# Shaping a nanobody against a response regulator

## The starting design

The starting design is a nanobody that sits against a response regulator, possibly a single domain of it, using all three binding loops (CDRs).

Target sequence: MQKSVLIIDSDQQAINNLKELLTEFDFLKVIDQCATAIEAIDKINTLKPDIVYLDTQLNNSSGFDVIDNITLSEKPVFIFTSSSNKDALKAFDYAAFDYLLKPLNKARFF

Starting nanobody: QVQLVESGGGVVQPGRSLRLSCAASGFTVSDFRMGWYRQAPGKQRELVAYIMSGGDATRYADSVKGRFTISRDNSKNTMYLQMNSLKPEDTAVYYCARASPVRGGPAYWGQGTQVTVSS

In silico complex, binder last:
Amino acid sequence: MQKSVLIIDSDQQAINNLKELLTEFDFLKVIDQCATAIEAIDKINTLKPDIVYLDTQLNNSSGFDVIDNITLSEKPVFIFTSSSNKDALKAFDYAAFDYLLKPLNKARFF
Amino acid sequence: QVQLVESGGGVVQPGRSLRLSCAASGFTVSDFRMGWYRQAPGKQRELVAYIMSGGDATRYADSVKGRFTISRDNSKNTMYLQMNSLKPEDTAVYYCARASPVRGGPAYWGQGTQVTVSS
């Protein structure tokens, strides 16, 4: 049983690094990626991913704006990524499953 | 290798306190979402409390809110559950668990420690 993954990050290198880490897990399938909150909201609502990895900083917006604007009755598991821990309490208030500090490494996932 | 070892369980009278410890090895406790779960005889394992990675944000099941406190000591790589005002309904095997960001849930479990609250 495979779970679908959407990756949302304004940094393409970060997306590529996360995709590489996730290749270790046969039960995951990265089905799409995007860099902006507007794209993310649309893709979440249409693709209905199981897990969303979501950067806290999306250039001109925040990852939190994405969650505020989705309309699904059954929401994906949100896992934030960030270069700092400053938003960890806010991620908790948004009921995020996890908050991952960059740079990401294999040990964090195994 | 990831290992979780619970200790501190026992038999106590209602209204008393116990402190459970979860000694971790093979990873740093502050890097992961960690939780305490419990399983009473004939029932499903249930979440008691969890603490988020990278910070001190905690959440509790309604049945234990105000009585139980989850914490961690990074210098000892250990998570704790302080259980005050214990009730017979708290009788269960208590497990600590480490969450997995790729599973979206608990992935590693300790062997459990028995807590029995009897009058």

Numbering runs sequentially along each chain, not by an antibody scheme. CDR3 lies on a hydrophobic target surface that includes Phe25, Phe27, Leu100 and Phe109. CDR2 meets target Phe92 and Asp98, while CDR1 reaches target Phe97 and Arg108. All structures and outcomes come from comparing computed models, not from measurement. Every edit is made in the nanobody, and each trial is judged against the best design so far.

## CDR3 and the aromatic patch

Problem 1. What does Val102Leu do in CDR3?

Solution. It gives a far poorer predicted binder. Val102 nestles among target Phe25, Phe27, Leu28 and Phe109, whereas the leucine variant has no reliable placement. Leucine is also hydrophobic, so its size or shape is the likely trouble.

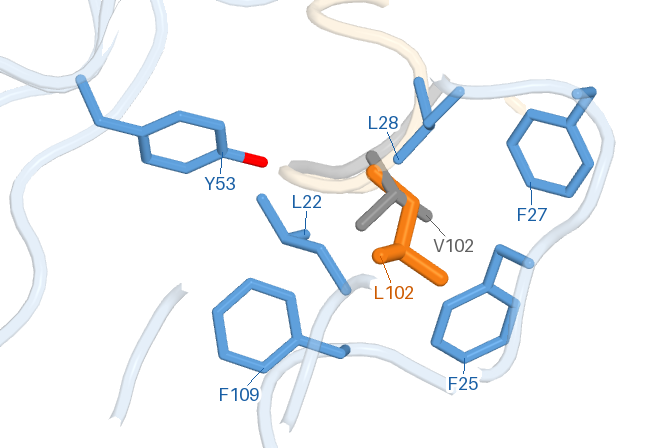
Val102Leu, with the old side chain gray, the new one orange, and target residues including Phe25, Phe27 and Phe109 blue. Dashes in these pictures mark polar contacts in a single prediction; the text follows the consensus of the predictions, so the two can differ.

Problem 2. How does Val102Ile fare?

Solution. It ranks far lower, and its pose is uncertain. Isoleucine keeps valine's branching near the backbone, which suggests that even one extra carbon crowds this patch.

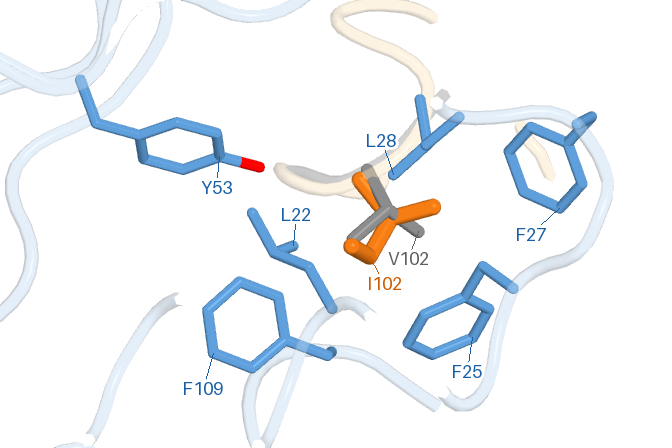
Val102Ile among target Phe25, Phe27, Leu28 and Phe109.

Problem 3. What follows from Asp56Glu in CDR2 with Arg98Gly and Gly105Ala in CDR3?

Solution. The design ranks far lower and cannot be placed reliably. Beforehand, Arg98 hydrogen-bonds to the backbone of target Phe110, Gly105 grazes target Phe97, and Asp56 has no lasting contact. Losing the arginine's bond may matter, but the edits cannot be separated.

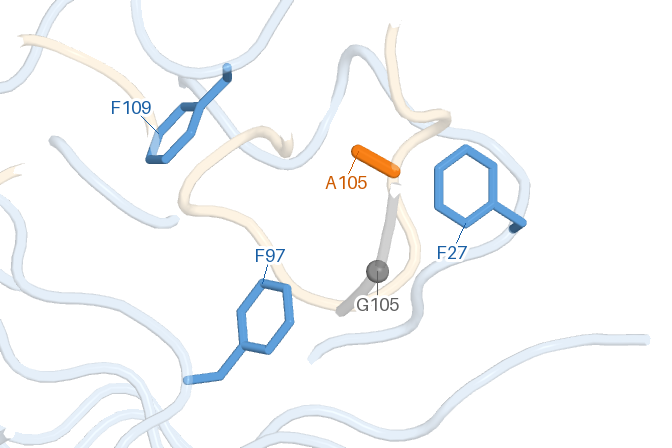
Gly105Ala, laid onto the earlier design's pose, with target Phe27, Phe97 and Phe109.

Problem 4. How does Arg103Tyr in CDR3 compare?

Solution. This is a poorer predicted binder. Arg103 rests against target Phe27. Tyrosine could in principle pair with that ring, but the modelled complex is too uncertain to show where it goes.

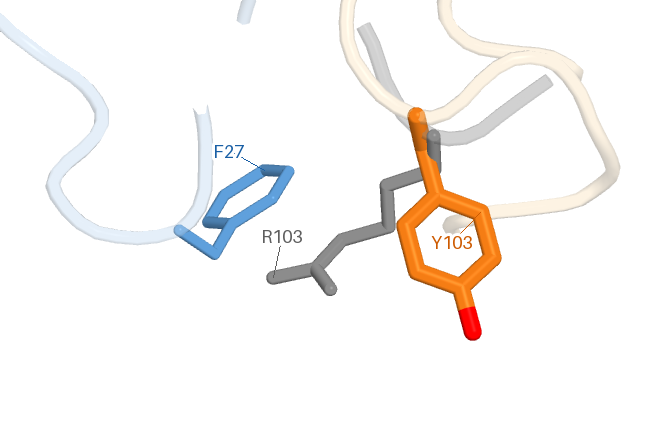
Arg103Tyr beside target Phe27.

## Around target Phe97 and Asp98

Problem 5. What happens with one edit per loop: Arg33Ser, Ala57Pro and Pro101Val?

Solution. The design ranks higher, and all three edits are carried forward. Arg33 lies against target Phe97 and bonds to its backbone; Ser33 instead hydrogen-bonds to target Asp98. Pro57 keeps alanine's contact with target Phe92 and adds Leu89. Val101 retains proline's backbone bond to target Tyr53 and its contacts with Leu100 and Phe109, while also reaching Ile79 and Asp98.

Elsewhere, binder Tyr50 gains a hydrogen bond to the backbone of target Phe97, and the backbone of binder Arg103 gains one to target Lys3. Fuller packing and new polar pairings plausibly help, though no single edit can take the credit.

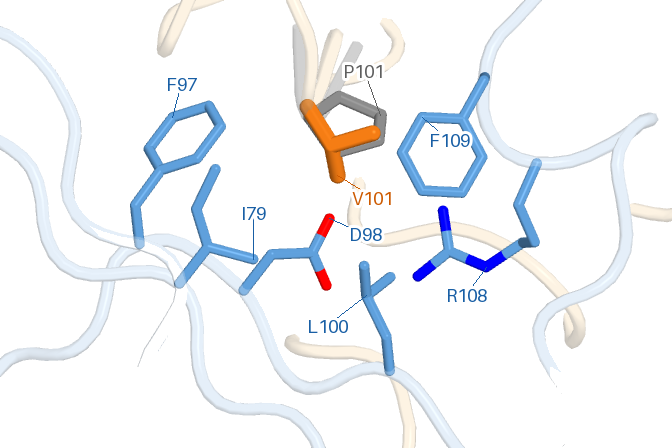
Pro101Val with target Ile79, Asp98, Leu100 and Phe109.

Problem 6. On this new background, what does Val102Met do?

Solution. It ranks far lower. Valine's seat in the aromatic patch gives way to an uncertain pose, so flexibility apparently does not make up for extra length.

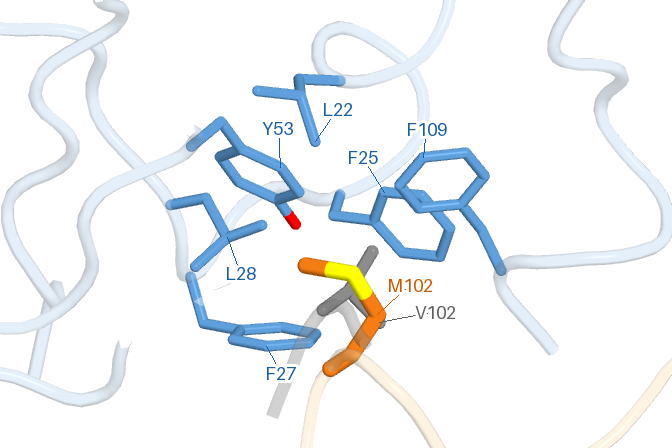
Val102Met among target Phe25, Phe27, Leu28 and Phe109.

Problem 7. What about Asp31Ser in CDR1, Met52Phe in CDR2 and Ala107Asp in CDR3?

Solution. The ranking is about the same, and the edits are not kept. Residue 31 still bonds to target Arg108 through its backbone, which needs no particular side chain. Phe52 keeps methionine's contacts with target Phe92 and Asp98 but trades Ala91 and Ala96 for Tyr99. Binder residue 107 makes no steady contact in either form.

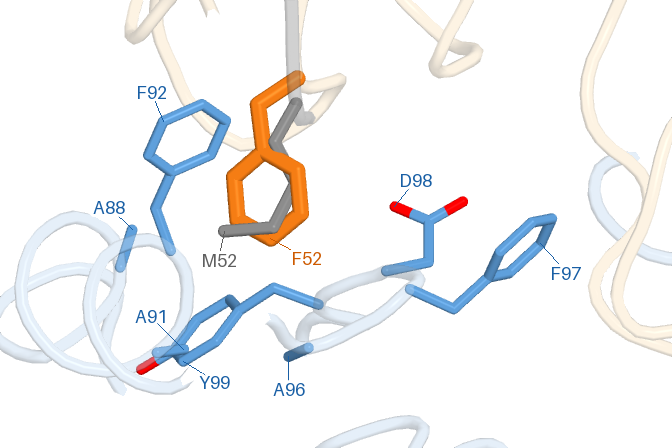
Met52Phe with target Phe92, Asp98 and Tyr99.

Problem 8. How does CDR1 respond to Ser33Tyr?

Solution. The result is a much poorer predicted binder, with no dependable pose. Serine's bond to target Asp98 is removed. Since the long, flexible arginine fits here in the starting design, the rigid ring may be more troublesome than size alone.

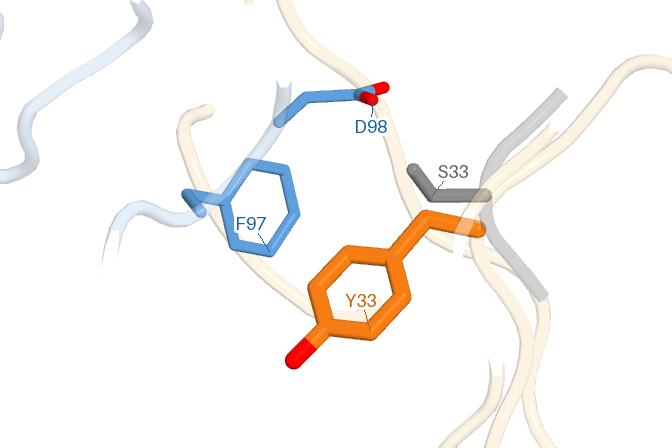
Ser33Tyr beside target Phe97 and Asp98.

Problem 9. What is the effect of Ala99Tyr in CDR3?

Solution. The design ranks lower. Alanine and tyrosine both lean on target Phe97, so the ring finds no new partner. The contacts do not explain the drop.

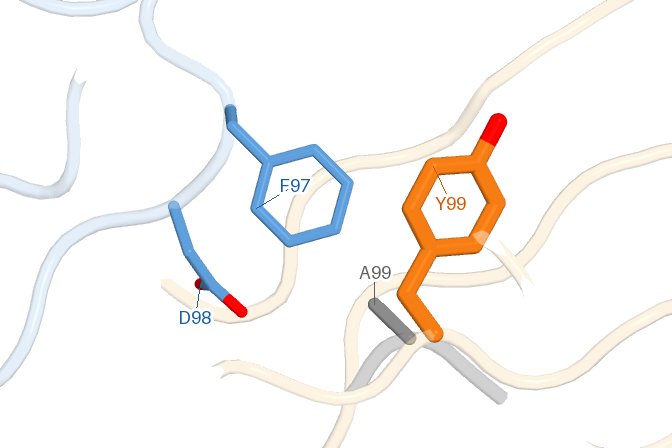
Ala99Tyr beside target Phe97 and Asp98.

## The CDR3 tip and neighbouring loop turns

Problem 10. How does Val102Ile fare now that its neighbour is Val101?

Solution. It is a poorer predicted binder than the best design so far. This time isoleucine touches the same target residues as valine: Phe25, Phe27, Leu28 and Phe109. A tight fit remains plausible, although these contacts do not reveal it.

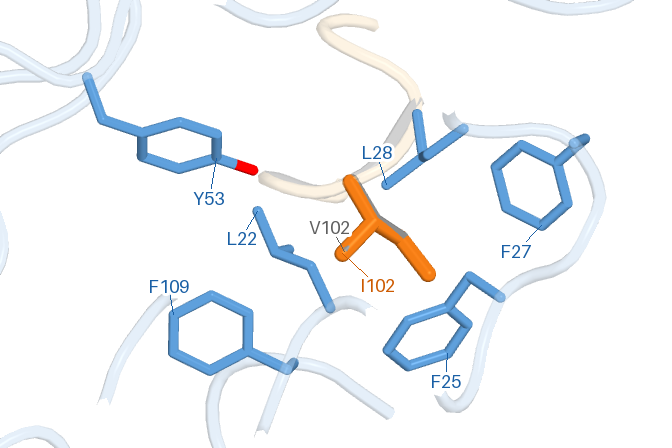
Val102Ile with target Phe25, Phe27, Leu28 and Phe109.

Problem 11. What comes of Gly54Lys and Thr58Phe in CDR2 with Gly104Tyr in CDR3?

Solution. Together they rank far lower, leaving the pose unresolved. The original residues only brush the target: Gly54 at Ala88, Thr58 at Phe92, and Gly104 at Ile51, Val77 and Phe97. Added bulk or lost glycine flexibility could be responsible, at any of these sites.

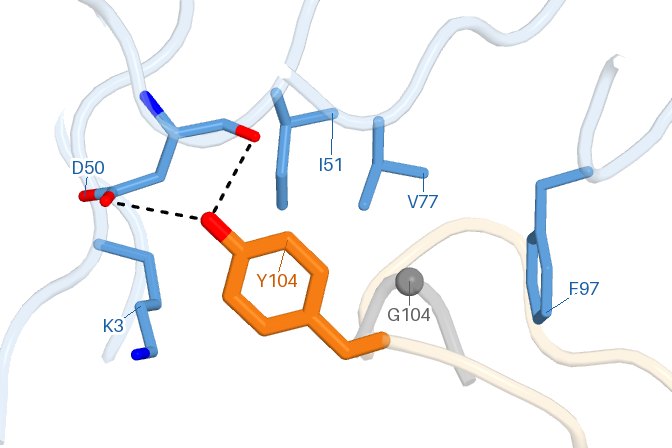
Gly104Tyr with target Ile51, Val77 and Phe97.

## The target surface from Asn85 to Phe109

Problem 12. What does Gly55Ala do in CDR2?

Solution. It makes a better predicted binder and is kept. Glycine has no lasting contact, whereas alanine reaches target Leu89. Its methyl group probably covers a little more hydrophobic surface on that helix.

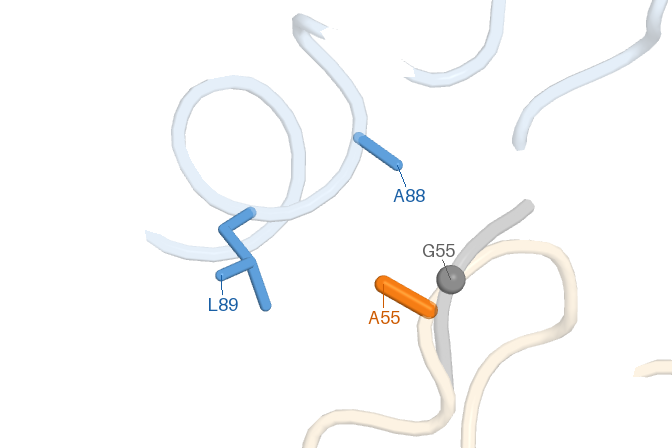
Gly55Ala beside target Ala88 and Leu89.

Problem 13. How does Phe32Trp in CDR1 compare?

Solution. It ranks lower. Phenylalanine lies against target Arg108, and tryptophan keeps that contact while adding target Ala107. The cause is not evident, but touching more residues clearly does not guarantee a gain.

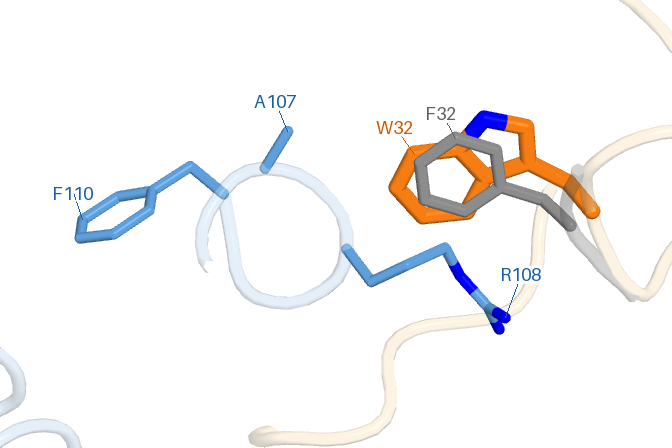
Phe32Trp with target Ala107, Arg108 and Phe110.

Problem 14. What happens with Val101Trp in CDR3?

Solution. The variant is a far poorer predicted binder. Valine fits against target Ile79, Asp98, Leu100 and Phe109, while tryptophan leaves no trustworthy pose. A site that accepts proline and valine probably lacks room for a double ring.

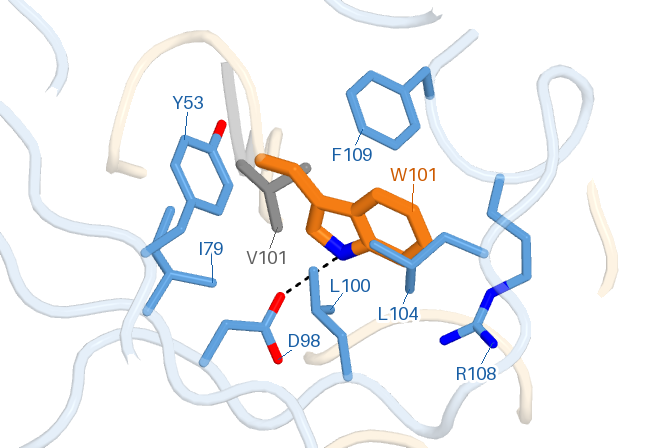
Val101Trp with target Tyr53, Ile79, Leu100 and Phe109.

Problem 15. What do Val29Phe and Asp31Ser in CDR1 do alongside Ala55Gly in CDR2?

Solution. The combination ranks far lower. Residue 29 has no steady contact before or after, and residue 31 keeps its backbone bond to target Arg108. Gly55 gives up target Leu89. Binder Met52 also loses target Phe92, and binder Ser53 loses its bonds to target Asp98 and the Tyr99 backbone, although binder Pro57 gains target Ala88. Trial 12 suggests that removing Ala55 accounts for some of the fall; the other edits' share is unknown.

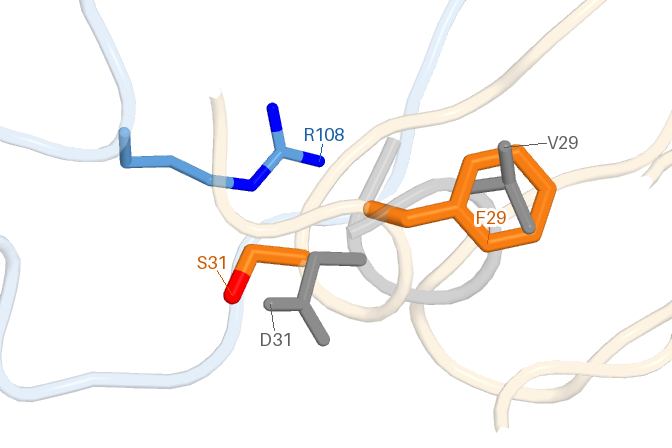
Asp31Ser and Val29Phe with target Arg108.

Problem 16. How does Gly54Val in CDR2 fare?

Solution. It ranks higher and is kept. Glycine just skims target Asn85, while valine settles against Asn85, Ala88, Tyr99 and Leu101. Binder Met52 also gains target Ala88 and Tyr99 and releases Ala96. A compact hydrophobic group seems to fill unused space. Lysine appears here only alongside other edits, so its own effect is unknown.

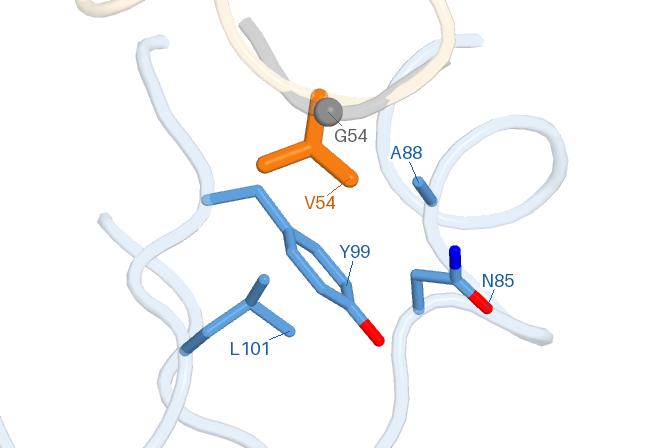
Gly54Val with target Asn85, Ala88, Tyr99 and Leu101.

## The whole interface

The best design overall carries Arg33Ser, Gly54Val, Gly55Ala, Ala57Pro and Pro101Val. It is a far better predicted binder than the start, with a confidently modelled interface.

Final nanobody: QVQLVESGGGVVQPGRSLRLSCAASGFTVSDFSMGWYRQAPGKQRELVAYIMSVADPTRYADSVKGRFTISRDNSKNTMYLQMNSLKPEDTAVYYCARASVVRGGPAYWGQGTQVTVSS

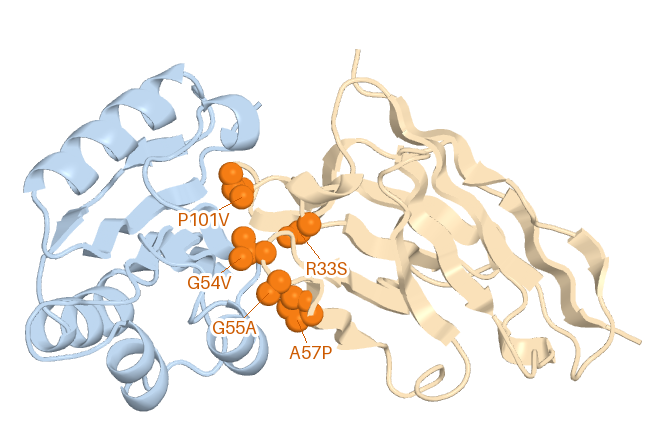
The final complex, with the target pale blue, the binder pale orange and side chains that differ from the start as orange spheres.

The predictions favor compact hydrophobic side chains in two places. In CDR3, Val101 sits by target Ile79 and Leu100, and Val102 occupies the phenylalanine-rich patch. In CDR2, Val54, Ala55 and Pro57 join Met52 along the target helix bearing Ala88, Leu89 and Phe92.

Between these patches, the favored design pairs small polar side chains, Ser33 and Ser53, with target Asp98. Binder Tyr50, Arg59 and Arg98 hydrogen-bond to the target's backbone, while binder residues 31, 101 and 103 bond through their own backbones.

The predictions argue against enlarging binder Val102 and against introducing bulky aromatics at binder positions 33, 99, 101 and 103, or a larger ring at 32. Although this target is rich in aromatic residues, the models favor small nonpolar additions where there is room for them.